Substitutions in a minibinder against flagellar FliJ

The target was the flagellar FliJ protein from Oceanospirillaceae.

Target sequence: MKKRSERMSLLQDLAERKKRQADQFLADSRGRVERDEATLAQLEQFLAEYQTQLQEKGRRGVAMDQLLMARAFVAKIEATLDQHREAMKTNRQQLEQVEQYWRQTYGHLKAMEHLADRARDQERIEDEKRLQKLLDERSQLHRPPFI

Starting binder sequence: EDKKKKKDKDKSKSKKKKKKDSKSESFSPYAKLLNYILKDQAQQMEEDKKNLKKFRAAKGGTSDDSSEEKKRRKKEKAIKEVMEAFEPFIAFLA

The predicted pose of the binder on its target:
Amino acid sequence: MKKRSERMSLLQDLAERKKRQADQFLADSRGRVERDEATLAQLEQFLAEYQTQLQEKGRRGVAMDQLLMARAFVAKIEATLDQHREAMKTNRQQLEQVEQYWRQTYGHLKAMEHLADRARDQERIEDEKRLQKLLDERSQLHRPPFI
Amino acid sequence: EDKKKKKDKDKSKSKKKKKKDSKSESFSPYAKLLNYILKDQAQQMEEDKKNLKKFRAAKGGTSDDSSEEKKRRKKEKAIKEVMEAFEPFIAFLA
Repeated sequence: MKKRSERMSLLQDLAERKKRQADQFLADSRGRVERDEATLAQLEQFLAEYQTQLQEKGRRGVAMDQLLMARAFVAKIEATLDQHREAMKTNRQQLEQVEQYWRQTYGHLKAMEHLADRARDQERIEDEKRLQKLLDERSQLHRPPFI
Repeated sequence: EDKKKKKDKDKSKSKKKKKKDSKSESFSPYAKLLNYILKDQAQQMEEDKKNLKKFRAAKGGTSDDSSEEKKRRKKEKAIKEVMEAFEPFIAFLA
């Protein structure tokens, strides 16, 4: 029969593994949000530089149909930026969900740690009682205490 | 960019030829950069989809968020449309 302290230690080990998995989900989600911000900056910089070049070409007299086609392309890039900004909002909301899950796994781990500590303390109390009983019985026989 | 009006006093055609060559080179690096950004983003979205599936499985959820998936598909479509139109518009301005 396994001791209660050994059973609680196994549950603690399982909770630790689950919390470590949640650590990885959290790091991944935080990294995603950071990469989203870097991608936004890259696309905004590209668009600003492209529009500057387009304005320079317009001053030098490109054909109107060429200018209109380039303006339509800018609109497509702007639509991509809008979709990226919406994805960033979604990824921030998902980060909140991952953070909540992480807190749940952390709280469960702390509960299992507490239960394992209590089980070990109870085992020490019971061991001390058994040792004291052996010492009381051995006072007549002079036998050394059990380790 | 303000003082551009001084250009009207300049009638040099050889200067215009030099600017054409310089202008075509100035857009080529931007075309490569945009293509890299968009390809990298599409690849990252596929990895993110996989990682989010792992998270939802670990959390105990079984269904994808249909609103999130719709937004992902809109972004994928916007990227694809730029990439399909990308080279003619960039080459035109180069």

All structures and binding outcomes described here were predicted by computation, and none came from measurement.

The first mutant changed the binder from L to F at position 38 and from F to V at position 55, and was computed to be strongly unfavorable relative to the starting design. Binder L38 had only grazed target L43 and T80, whereas F55, also in helix 2, had rested against target F25, V98 and Y101. The mutant could not be placed reliably on FliJ. Valine may have been too short to cover that hydrophobic patch, although crowding at position 38 was also possible. The starting design remained the current lead.

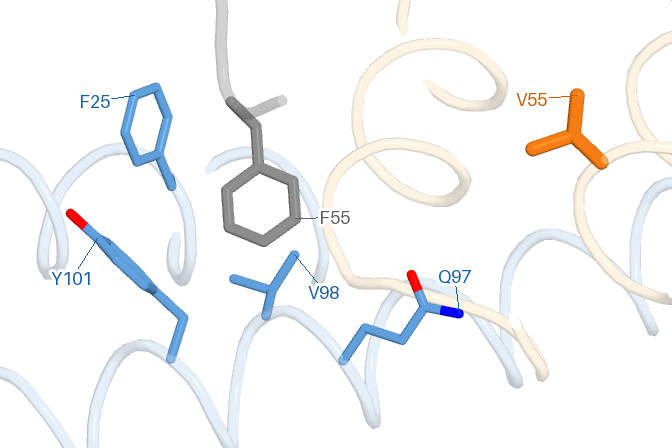
F to V at position 55, overlaid on the earlier pose near target F25, Q97, V98 and Y101, with the old side chain gray, the new one orange and target residues blue. In every panel, a dashed line is a polar contact in that particular model; only those that persist from model to model count as bonds in the text.

Substituting E to Y at position 1 and F to L at position 89 was computed to be neutral, and neither change was kept. Position 1, in a binder loop, made no lasting target contact with either side chain. In helix 3, L89 preserved the contact of F89 with target F73 and added target M69, suggesting that an aliphatic side chain could stand in for the ring here.

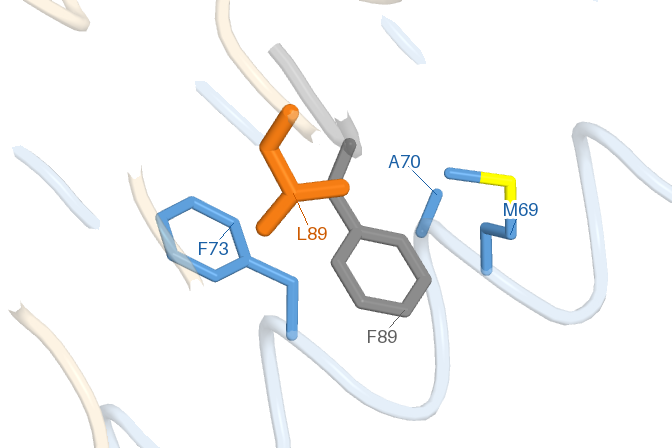
F to L at position 89, beside target M69, A70 and F73.

The next mutant combined Q to S at position 44 with F to L at position 55. Its computed effect was highly unfavorable, and no dependable complex emerged. Binder Q44, in helix 2, had hydrogen bonded to target R35, which the shorter serine might not reach. Leucine kept position 55 hydrophobic but offered no flat ring to target F25 and Y101. Either loss could have been responsible.

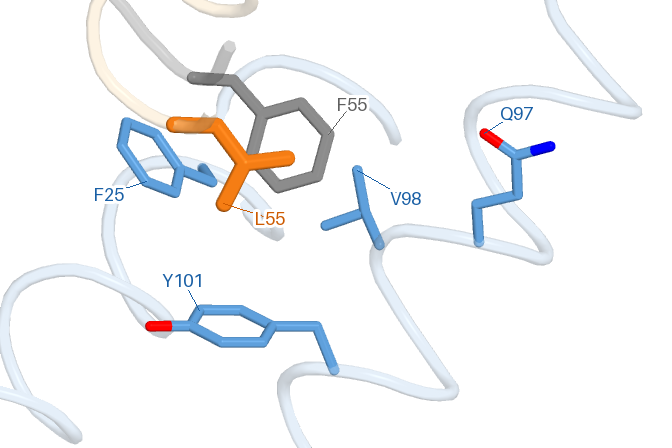
F to L at position 55, near target F25, Q97, V98 and Y101.

With F to E at position 27 and N to T at position 51, computed binding was essentially unchanged, so the current lead stood. The binder's loop residue F27 had lain against target Y50, Q53 and K57, and glutamate gave up those contacts. In helix 2, N51 had only brushed target D28 and R32, while T51 settled against D28. Either the loop contacts mattered little or the threonine made up for them.

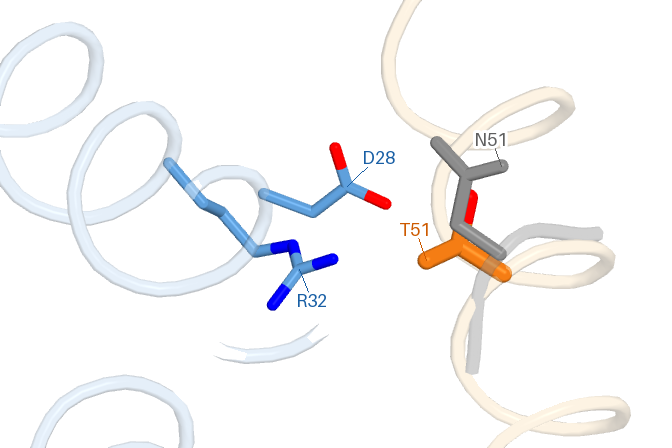
N to T at position 51, beside target D28 and R32.

Changing Y to K at position 30 and L to P at position 34 was computed to be very unfavorable. In helix 2 of the current lead, Y30 touched target F46, E49 and Q53, and L34 sat among target F46, F73 and I77. The mutant had no well-defined binding mode. Proline lacks the backbone amide hydrogen that a helix uses for hydrogen bonding, so it plausibly distorted this segment, though the lysine's part could not be separated.

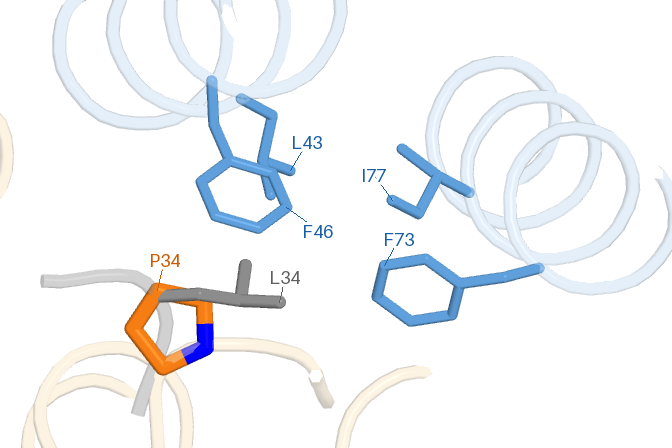
L to P at position 34, among target L43, F46, F73 and I77.

Two substitutions in helix 3, E to D at position 68 and F to L at position 92, were together computed to be neutral. Binder D68 retained the contact with target T90 and added a hydrogen bond to target Q94, while L92 stayed against target Q66 and also reached A70. The extra contacts brought no evident advantage, and neither substitution was kept.

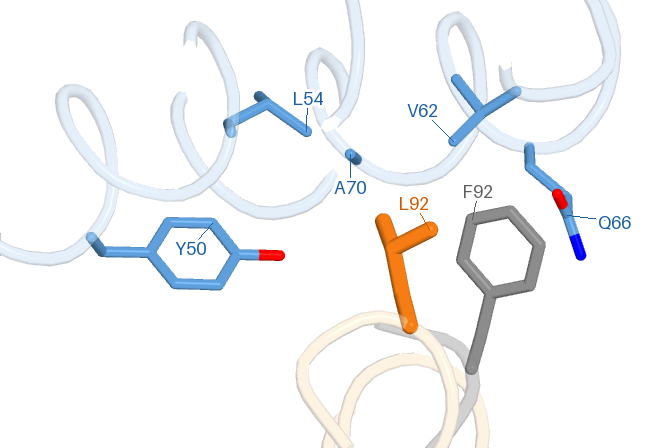
F to L at position 92, near target Y50, L54, V62, Q66 and A70.

A mutant carrying Y to N at position 30 and K to E at position 75 was computed to be favorable. Binder N30 traded the broad packing of tyrosine for a hydrogen bond to target Q53, a natural pairing of amide side chains. In helix 3, E75 lay against target Q83 and H84 and hydrogen bonded to H84, just as lysine had, so its contacts did not explain the gain.

Elsewhere, binder R72 gained a hydrogen bond to target N91, and target K76 acquired a salt bridge with binder E81 and a contact with binder F86. Binder V82 lost touch with target F73. The benefit may thus have involved a small adjustment of helix 3, and could not be assigned to either substitution alone. Both were carried forward in the current lead.

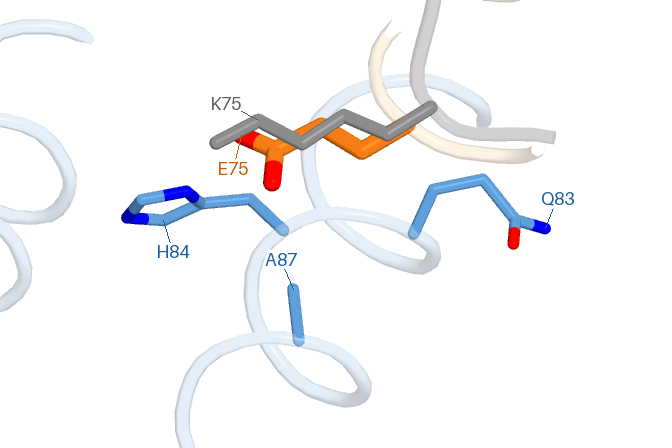
K to E at position 75, beside target Q83, H84 and A87.

On this background, D to L at position 40 with D to R at position 48 was computed to be strongly unfavorable. Both sites lay in helix 2, where D40 had no persistent target partner but D48 formed a salt bridge with target R32. Arginine would put a positive charge beside target R32 and R35, and repulsion could explain why no reliable complex was found.

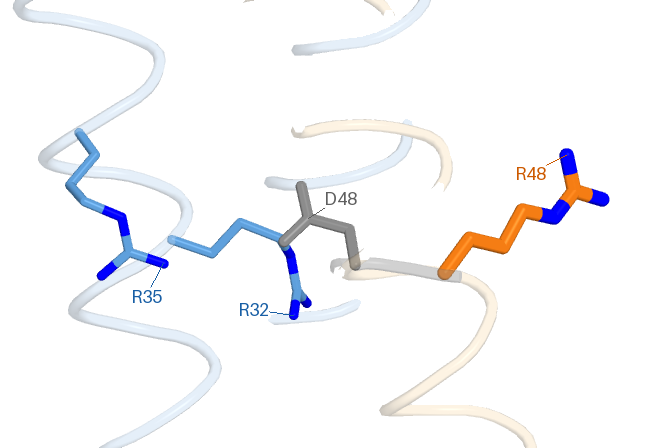
D to R at position 48, near target R32 and R35.

The substitutions F to W at position 55 and E to R at position 81 had a favorable computed effect. Binder F55 had by now been touching target F25, Q94, V98 and Y101, and tryptophan kept all of these while extending to Q97. In helix 3, R81 gave up the salt bridge of E81 and only skimmed target K76. Contacts also appeared between binder N51 and target D28, binder K71 and target T90, and binder V82 and target F73, while binder L52 left target Q94 and binder R72 lost its hydrogen bond to target N91.

The larger indole ring may have covered its patch well enough to outweigh the lost salt bridge, although neither substitution was tested alone. This mutant became the current lead.

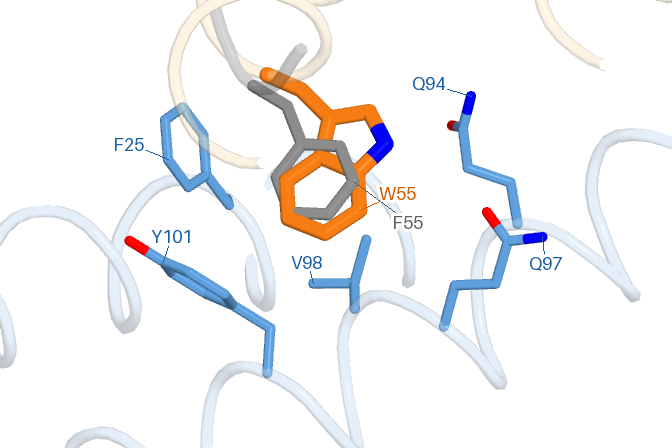
F to W at position 55, beside target F25, Q94, Q97, V98 and Y101.

Pairing D to R at position 48 with W to M at position 55 was computed to be highly unfavorable. In the current lead, D48 formed salt bridges with both target R32 and R35, and W55 spanned the patch around target F25 and Y101. The mutant reversed the charge of one and removed the ring of the other, and either change might account for its uncertain placement.

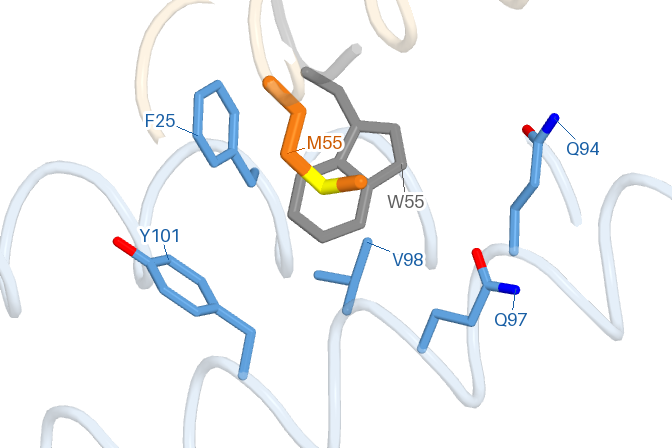
W to M at position 55, near target F25, Q94, Q97, V98 and Y101.

For L to R at position 33 with D to R at position 48, the computed outcome was very unfavorable. Binder L33, in helix 2, had made no consistent contact with FliJ. Loss of the salt bridges to target R32 and R35 was therefore the more direct explanation for the poorly defined complex, though R33 might have disturbed the binder's own fold.

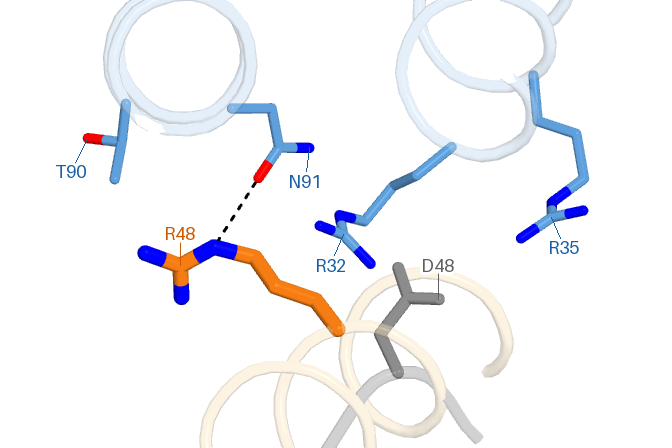
D to R at position 48, shown with target R32, R35, T90 and N91.

Another mutant joined Q to S at position 44 to D to R at position 48, and was computed to be strongly unfavorable. Binder Q44 and D48, a helical turn apart, had both engaged target R35. No convincing binding mode remained, perhaps because that arginine lost both partners and faced a like charge.

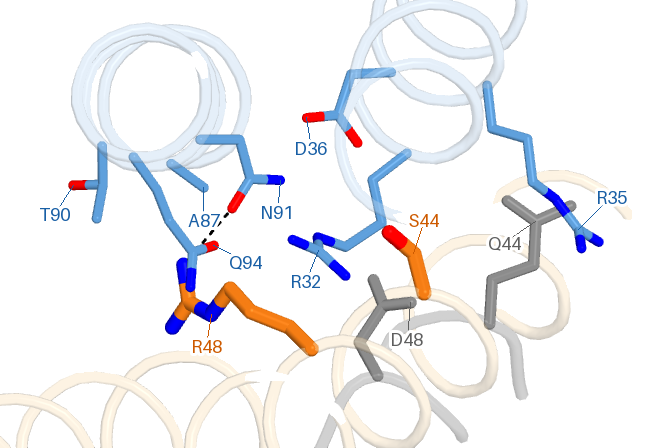
D to R at position 48 and Q to S at position 44, shown with target residues including R32, R35 and D36.

Substituting L to R at position 34 and F to L at position 92 gave a highly unfavorable computed result. Binder L34 had nestled against target F46 and F73, and F92 against target Q66, but the mutant's contacts could not be established. Since leucine at position 92 had been tolerated in an earlier mutant, the likelier cause was a charged arginine forced between aromatic rings.

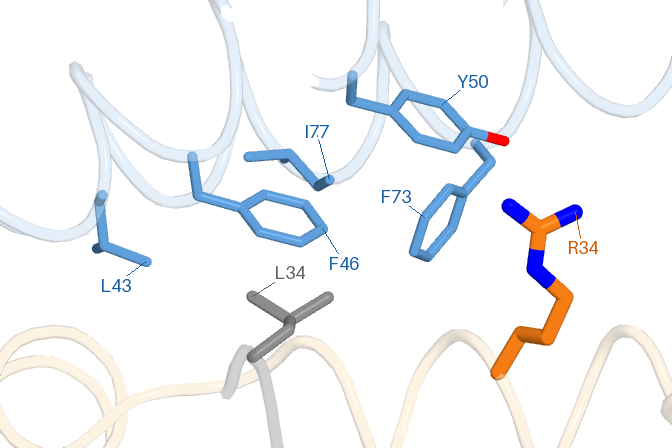
L to R at position 34, overlaid on the earlier pose near target L43, F46, Y50, F73 and I77.

When D to R at position 48 accompanied K to Q at position 54, the mutant was computed to be very unfavorable and had no settled position on the target. Binder K54, in helix 2, had leaned on target F25. Glutamine might have weakened that contact, but charge reversal beside target R32 and R35 was the more drastic change.

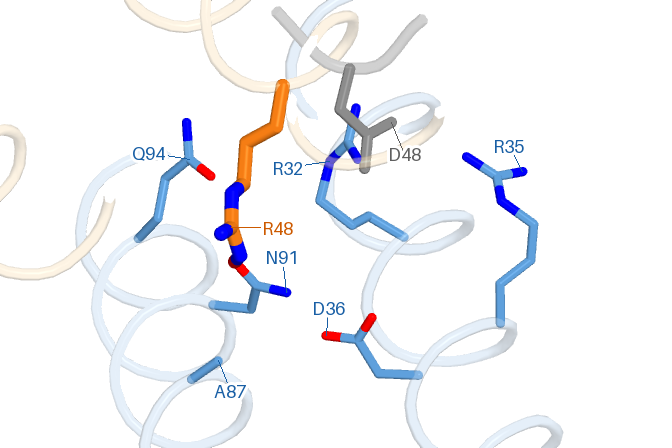
D to R at position 48, shown with target R32, R35, D36, A87, N91 and Q94.

The combination of D to R at position 48 and N to T at position 51 was computed to be strongly unfavorable, yielding no trustworthy complex. Threonine had been tolerated earlier, which pointed toward the lost salt bridges of D48. However, binder N51 now hydrogen bonded to target D28, so replacing it may have cost more than before.

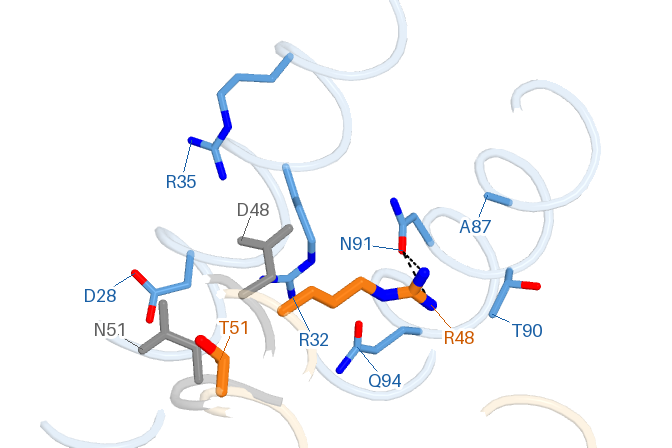
D to R at position 48 and N to T at position 51, shown with target residues including D28, R32 and R35.

A mutant with P to I at position 29 and W to M at position 55 was computed to be highly unfavorable, and its interface was left unresolved. Binder P29, early in helix 2, had no stable target contact. The likelier problem was that slender, flexible methionine could not replace the broad face that tryptophan presented to target F25, V98 and Y101.

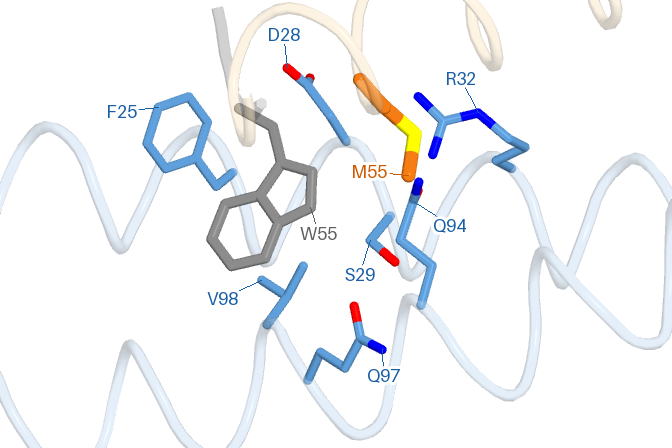
W to M at position 55, overlaid on the earlier pose near target residues including F25, Q94, Q97 and V98.

Changing N to T at position 51 and W to M at position 55 had a very unfavorable computed effect. These residues sat a turn apart on helix 2, where N51 had hydrogen bonded to target D28 and W55 had covered the neighboring hydrophobic patch. The mutant could not be positioned with confidence, possibly because this end of the helix had lost its anchor.

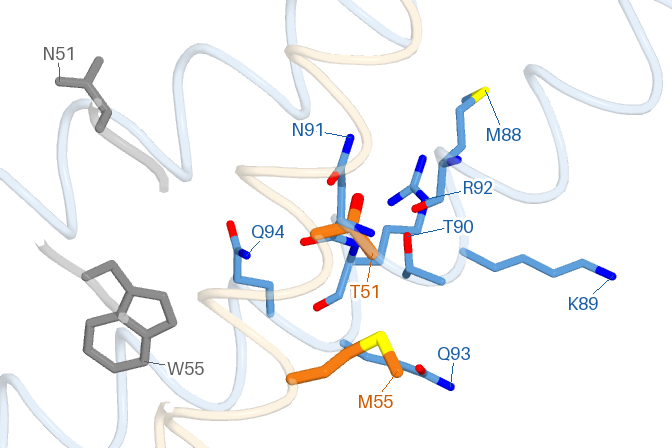
W to M at position 55 and N to T at position 51, overlaid on the earlier pose with target M88 through Q94.

With L to R at position 33 and W to M at position 55, the result was computed to be strongly unfavorable, and no clear binding mode emerged. Of the original residues, only W55 had steadily touched the target. Methionine had fared badly with every accompanying substitution, as had valine and leucine, suggesting that hydrophobicity without a ring was insufficient here.

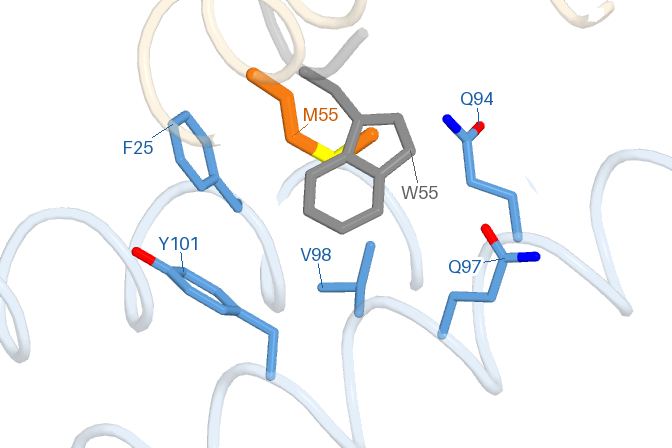
W to M at position 55, shown with target F25, Q94, Q97, V98 and Y101.

The best design overall carried Y to N at position 30, F to W at position 55, K to E at position 75 and E to R at position 81. It was computed to be far more favorable than the starting design, and its interface was predicted with confidence.

Final binder sequence: EDKKKKKDKDKSKSKKKKKKDSKSESFSPNAKLLNYILKDQAQQMEEDKKNLKKWRAAKGGTSDDSSEEKKRRKEEKAIKRVMEAFEPFIAFLA

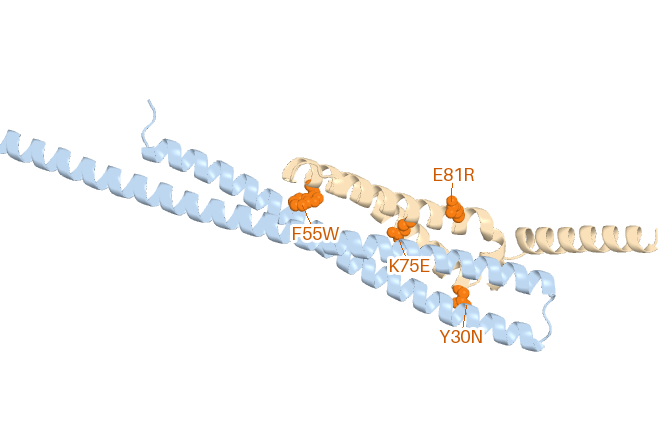
The whole final complex, with the target pale blue, the binder pale orange and side chains that differ from the start as orange spheres.

The predictions favored a binder that laid helices 2 and 3 along FliJ, with a large aromatic residue at position 55 against target F25, V98 and Y101, an acidic residue at position 48 facing target R32 and R35, and a helix-compatible hydrophobic residue at position 34 against target F46 and F73. Around these, binder N30, Q41, Q44, N51 and E75 hydrogen bonded to target Q53, T39, R35, D28 and H84, respectively, while binder V82, F89 and I90 gathered around target F73. Positions 89 and 92 appeared to accept either phenylalanine or leucine. Because substitutions always came in pairs, these preferences were inferences, but the predictions argued against arginine at position 48, valine, leucine or methionine at position 55, and proline or arginine at position 34.